Mutating a nanobody against Asp3

The target is Asp3, a protein of the bacterial accessory Sec system, here from the Terrabacteria group and possibly represented by a single domain. The site combines strand residues, both hydrophobic and polar, with the neighbouring loops.

Target sequence: MSRASWTVFWNEYSSDTYLYGSQIDYEAKNNVHFKNELMPPGTIIKQWYSLTNYQAQRIEPSLPIIDGESKYRIKVNVETPDERGYLIRLVFLDRYEREAGDFTVRGKEAEFSCPLKTYSYRMQLINAGMKEFIFHSVIIEEI

Starting nanobody: QVQLVESGGGLVQPGRSLRLSCAASGYTISTSSMAWYRQAPGKQRELVASIFTGDIPIYADSVKGRFTISRDNGKNTVYLQMNSLKPEDTAVYYCNVASSEYWGQGTQVTVSS

This is the structural model for those sequences.
Amino acid sequence: MSRASWTVFWNEYSSDTYLYGSQIDYEAKNNVHFKNELMPPGTIIKQWYSLTNYQAQRIEPSLPIIDGESKYRIKVNVETPDERGYLIRLVFLDRYEREAGDFTVRGKEAEFSCPLKTYSYRMQLINAGMKEFIFHSVIIEEI
Amino acid sequence: QVQLVESGGGLVQPGRSLRLSCAASGYTISTSSMAWYRQAPGKQRELVASIFTGDIPIYADSVKGRFTISRDNGKNTVYLQMNSLKPEDTAVYYCNVASSEYWGQGTQVTVSS
Repeated sequence: MSRASWTVFWNEYSSDTYLYGSQIDYEAKNNVHFKNELMPPGTIIKQWYSLTNYQAQRIEPSLPIIDGESKYRIKVNVETPDERGYLIRLVFLDRYEREAGDFTVRGKEAEFSCPLKTYSYRMQLINAGMKEFIFHSVIIEEI
Repeated sequence: QVQLVESGGGLVQPGRSLRLSCAASGYTISTSSMAWYRQAPGKQRELVASIFTGDIPIYADSVKGRFTISRDNGKNTVYLQMNSLKPEDTAVYYCNVASSEYWGQGTQVTVSS
């Protein structure tokens, strides 16, 4: 029946974005052009959070609440000449902010679930070799 | 208690190979991403290789084609196969749970004639 769906956009927080040598055009919330020819592979280009302490982090949470009894689909809307040049990583955290697991998306779509002890999670856009891309959105939907 | 114990370092001649191991305890590596870093004297610690869930590897440009990261989930161990070693690969090599504060104690690799 009804399935919850959330669209995640690129927000303009500097503390969660790799800025060293980056050229970023925030043309629209669903159309962010990023270019950086100097970032090494493995760099976390941007991170999103399901839970934050805004007073300490200056970042509002932007990921939907999920639970360990449900299964989800993630859809990645990123345009790049190098379609294998990035990864999306979900990092699941327990109530003590210790890593409880993670899940890596290679490609445009994947299904996942999280560990039962998951209290919060982060989403990371990771450089795997790309120099330039347009970020449109990431969609997380319950299935 | 999470522990990461690196082994397999040593003194080798240029062009030779070494295989590093990182045995994890108190932490299950099969559901996590793991990484190798290195630090040469007087330099900052740098990423060498990461292995993400789904066994997806990423390598620093300086080691791509020569080094291979892998893991054995049954042994809860991550490996770094280092082929065609060069003097500039001389460093202490550290195992790390990616994006975390869990680090091993390091193993020394020295490449010299």

Residues are numbered sequentially along each chain, without an antibody scheme. All structures and binding effects are model predictions, and experiments might show otherwise.

At the start, the binder's CDR2 lays F52, I56 and I58 around target L87, while T53 hydrogen bonds to target D102 and T104. CDR1 bonds to target R89, E99 and D102, and CDR3 also bonds to R89. Each variant is made from, and compared with, the best design so far, called the template.

Once T31->F + S32->Q + I56->V + I58->L is in the sequence, predicted affinity is far lower. No reliable binding pose emerges, so the new contacts are unknown. In CDR1, T31 and S32 had bonded to target D102 and E99, while both isoleucines had touched target L87. Larger CDR1 residues or a reshaped hydrophobic contact could be responsible.

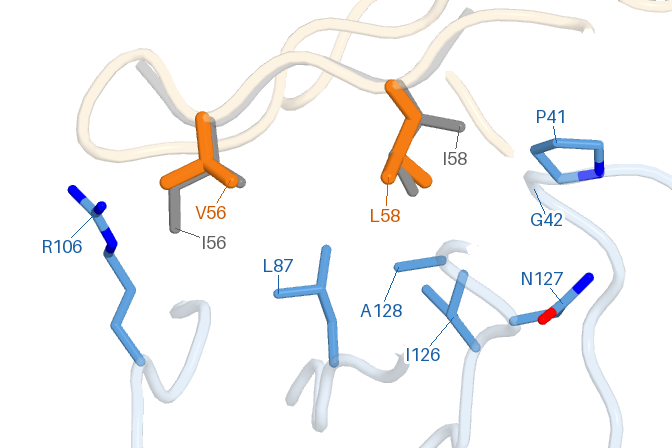
I58->L and I56->V near target P41, L87 and R106, with old side chains gray, new ones orange and target residues blue. The close-ups each come from a single predicted structure, whose polar contacts are dashed; the description keeps to bonds found in a majority of the models.

The I56->T + V97->W mutations severely compromise predicted affinity, and the complex cannot be placed with confidence. I56 rests against target L87, T104 and R106, where threonine would offer less nonpolar surface. Tryptophan also adds considerable bulk at a CDR3 position that only grazed target E99.

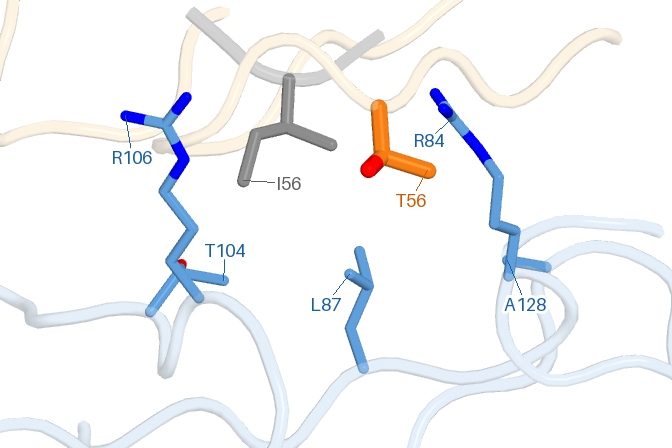
I56->T among target L87, T104 and R106.

The S32->G + I56->T variant will presumably bind far more weakly than the template. Its pose is also uncertain. Glycine removes the hydroxyl available to target E99. The recurrence of T56 casts suspicion on it, though it is never tested alone.

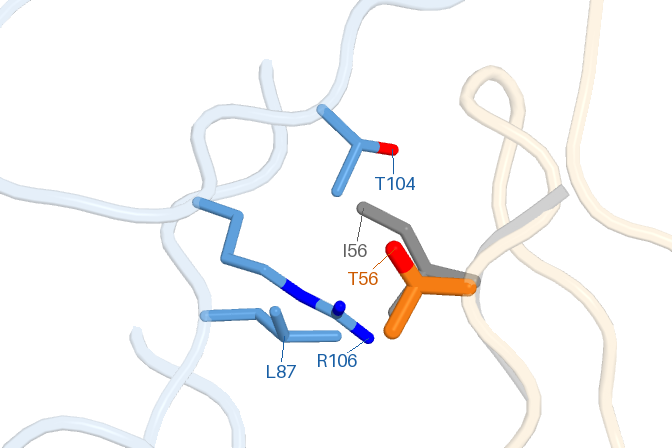
I56->T laid onto the template's pose, beside target L87, T104 and R106.

As for F52->M + I56->Y, the binder is predicted to end up binding much worse, without a dependable pose. The F52 ring covers target L87, R89, T104 and I126. Flexible methionine may fill that space poorly, and tyrosine may be too large for position 56.

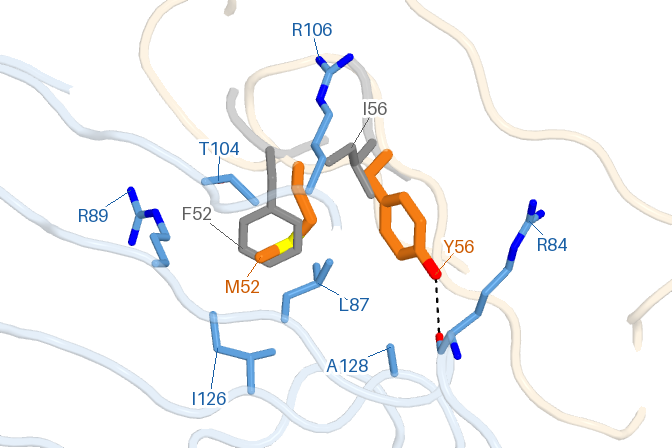
F52->M and I56->Y near target L87, R89, T104 and I126.

With S99->T + Y102->Q in CDR3, predicted affinity is lower. Binder S99 had hydrogen bonded to target R89, whereas threonine bonds to target E99. Binder Q102 loses the tyrosine's faint contact with target R98. The bonds from binder S32 to E99 and from the A98 backbone to R89 also disappear, so a weaker hold on the arginine is a plausible cause. The starting design remains the template.

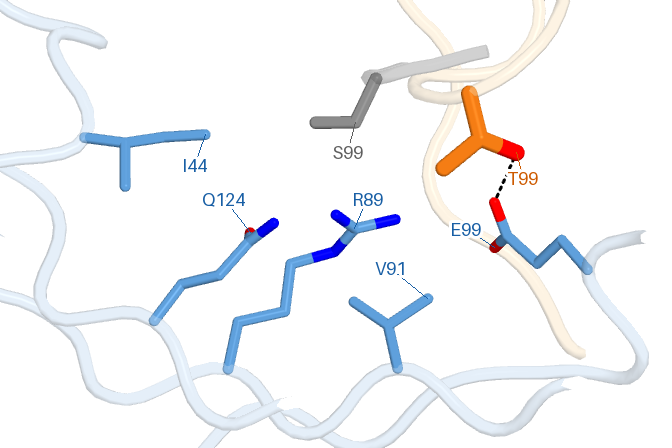
S99->T with target R89, E99 and Q124.

The S32->Y + A98->I mutations leave predicted affinity about the same. Y32 lies against target E99 and bonds to its backbone. I98 leans on target R89, replacing alanine's backbone bond, while binder S33 and S99 lose their bonds to that arginine. Added packing may offset the lost polar contacts, and neither mutation is kept.

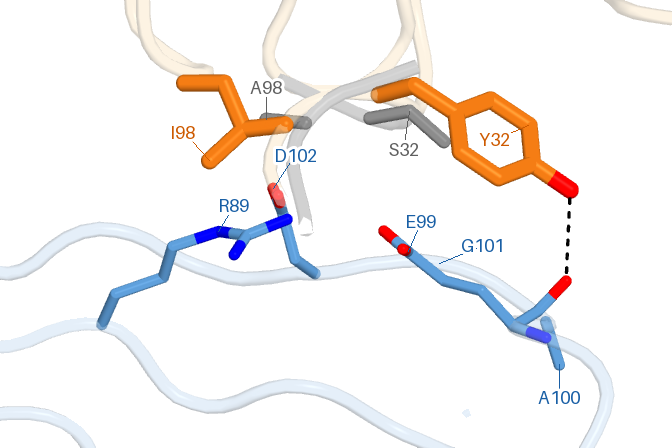
S32->Y and A98->I near target R89, E99 and D102.

The Y27->F + S32->T + V97->L variant will presumably bind on par with the template. Binder positions 27 and 97 give up marginal contacts with target E99, and T32 only brushes E99 and D102. The serine's hydrogen bond to E99 thus looks dispensable. The template stays unchanged.

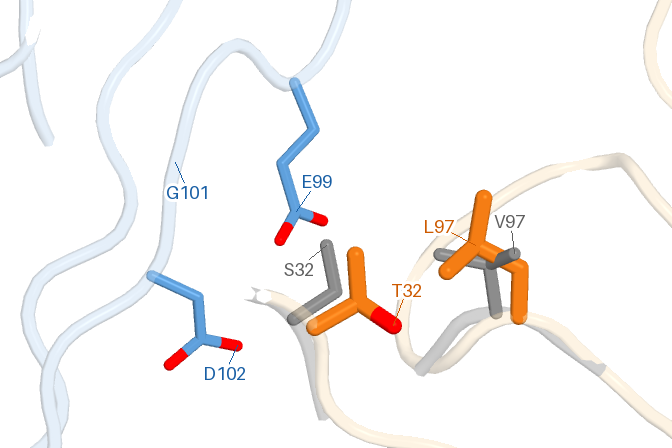
S32->T and V97->L near target E99 and D102.

As for S33->E + F52->E + I58->Y, modelled binding ends up far worse. No trustworthy pose is found. S33 had bonded to target R89 and D102, and glutamate there could repel the aspartate. Glutamate at 52 would put charge against target L87 and I126, while tyrosine may crowd the space I58 filled by target P41 and A128.

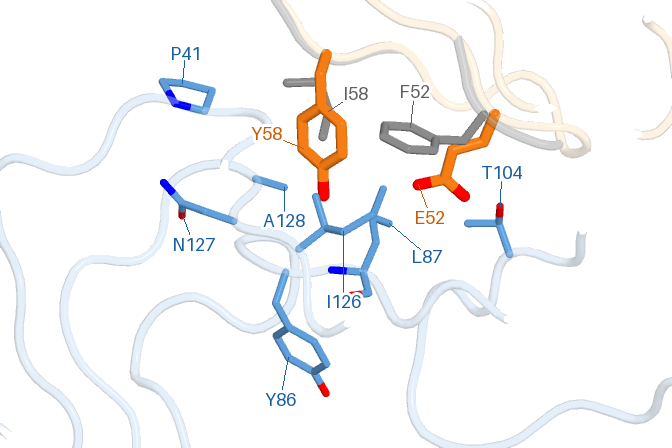
I58->Y and F52->E laid onto the template's pose, near target P41, L87, I126 and A128.

Once F52->Y + A98->I is introduced, predicted affinity is higher, and this variant becomes the template. Y52 keeps the phenylalanine's contacts with target L87, R89, T104 and I126. I98 again trades a backbone bond for packing against R89, whose side chain has nonpolar surface as well as charge. The gain comes despite lost bonds from binder T31, S32 and S33 to target D102, E99 and R89, respectively. Better packing may explain it, but neither mutation is isolated.

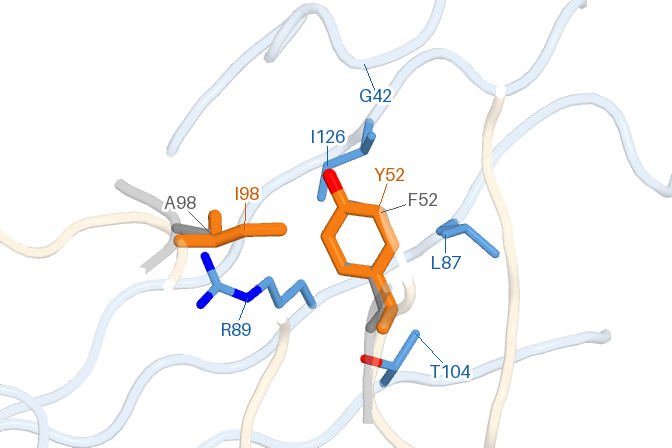
F52->Y and A98->I by target L87, R89 and I126.

The Y52->F + P57->T + I58->L mutations boost predicted affinity and are carried forward along with I98. The restored phenylalanine touches the same target residues, so the tyrosine hydroxyl appears unnecessary. Neither residue at 57 makes a lasting contact. L58 keeps target P41 and A128 but releases L87, and binder framework residue L47 now meets target G42. A small shift toward that target loop may be what helps.

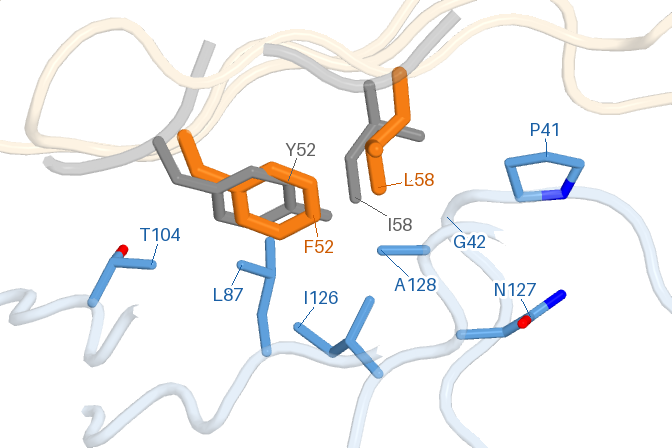
I58->L and Y52->F near target P41, G42, L87 and A128.

The F52->R + I56->F + I98->P variant will presumably bind far more weakly than the template, and its placement is unreliable. Arginine would replace the central ring with a positive charge near target R89, and phenylalanine enlarges the side chain facing target L87 and R106. In this template I98 both lies against R89 and bonds to it through the backbone, an arrangement proline could distort.

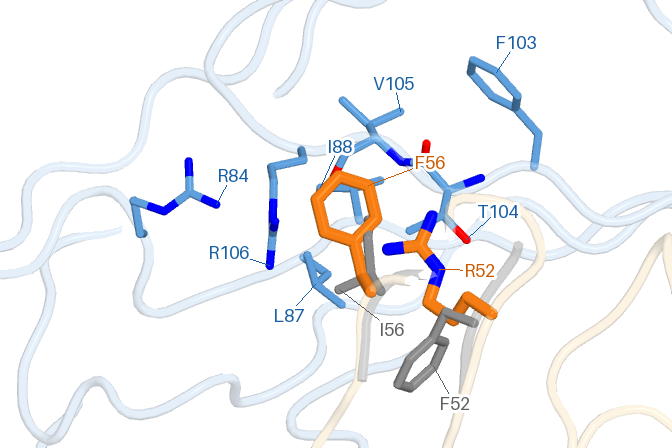
F52->R and I56->F laid onto the template's pose, near target L87, T104 and R106.

As for S32->D + S33->Y + S99->N, the binder is expected to bind much worse. No convincing pose remains. Aspartate at 32 would sit near acidic target E99 and D102. In the template, S33 bonds to target R89 and D102, and S99 to target R89 and Q124. Larger side chains may not fit where these serines do.

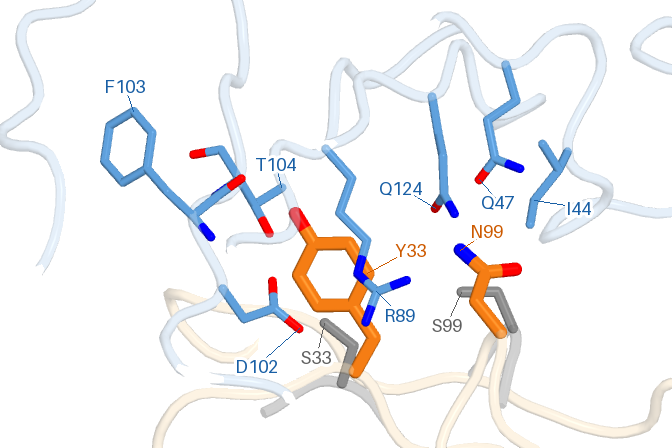
S33->Y and S99->N laid onto the template's pose, around target R89, D102 and Q124.

With T31->S + L58->G in place, predicted affinity is far lower and the binding mode is unresolved. T31 only skims target E99 and D102, and serine is a conservative replacement. The likelier culprit is glycine, which removes the side chain covering target P41 and A128 and may loosen CDR2.

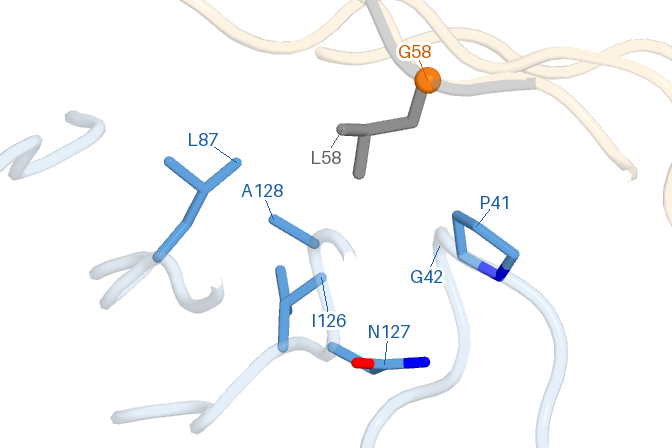
L58->G laid onto the template's pose, opposite target P41 and A128.

The T28->P + T31->Q + M34->I + D55->G mutations raise predicted affinity, giving a new template. Q31 grazes target E99 and D102 as threonine did, and the other positions have no persistent target contact before or after. The contacts do not explain the gain. An effect on the shape of CDR1 or CDR2 is possible.

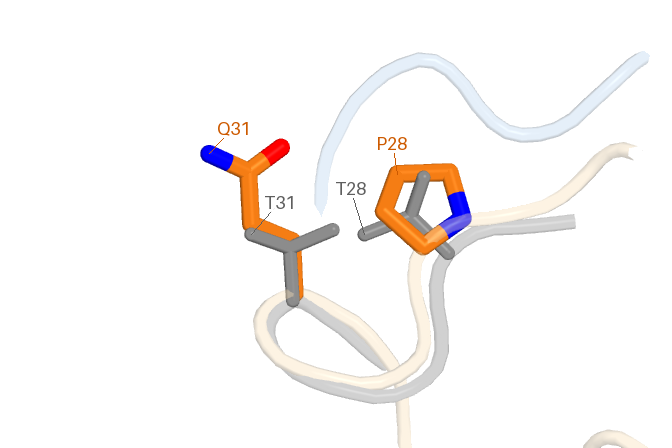
T31->Q and T28->P, with no target residue close enough to be drawn.

The Y27->L + S32->Y + L58->Y variant will presumably bind far more weakly than the template. Its pose cannot be established. Y27 now lies against target E99 and hydrogen bonds to it, a bond leucine cannot make with its side chain. Y32 was tolerated earlier, albeit in another background, whereas Y58 again accompanies a large loss and may be too bulky beside target P41 and A128.

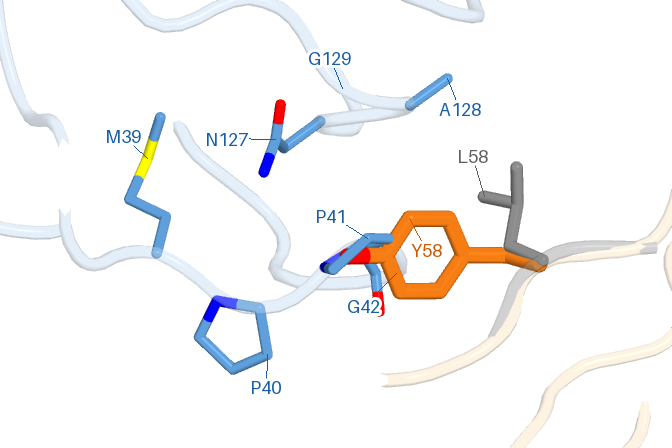
L58->Y laid onto the template's pose, near target P41, G42 and A128.

The best design is therefore the last template, which differs from the start by T28->P + T31->Q + M34->I + D55->G + P57->T + I58->L + A98->I. It is predicted to bind far better than the start, with a confidently modelled interface.

Final nanobody: QVQLVESGGGLVQPGRSLRLSCAASGYPISQSSIAWYRQAPGKQRELVASIFTGGITLYADSVKGRFTISRDNGKNTVYLQMNSLKPEDTAVYYCNVISSEYWGQGTQVTVSS

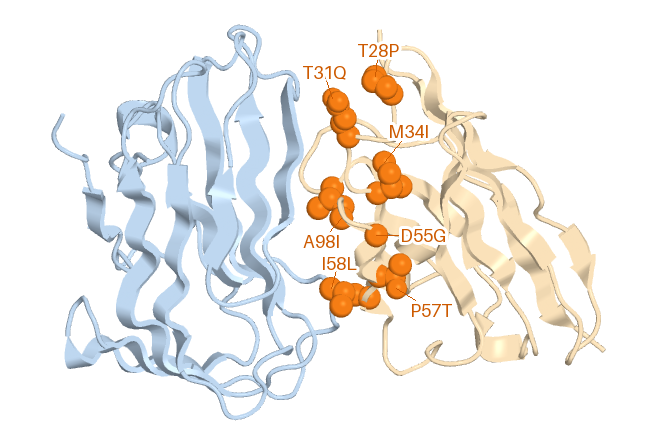
The final complex, with the target pale blue, the binder pale orange and side chains that differ from the start as orange spheres.

For this target, the predictions favor an aromatic ring, phenylalanine or tyrosine, at binder position 52 over target L87, R89, T104 and I126. Medium aliphatic side chains flank it: I56 against target L87 and R106, and leucine or isoleucine at 58 against target P41 and A128, with binder L47 reaching target G42. Binder I98 appears to suit target R89, combining packing with a backbone bond. Small hydroxyl residues supply most of the polar contacts, with binder S33 and T53 bonding to target D102, T53 to T104, and S99 to R89 and Q124. Binder Y27 adds a bond to target E99, while position 32 can accept serine, threonine or, in some settings, tyrosine.

The predictions disfavor charged or non-aromatic residues at 52, smaller or aromatic residues at 56, glycine or tyrosine at 58, proline at 98, enlarging the serines at 33 and 99, and acidic residues facing target E99 and D102. Because every variant combines mutations, these cautions are inferences from combinations, and none is established for a single position.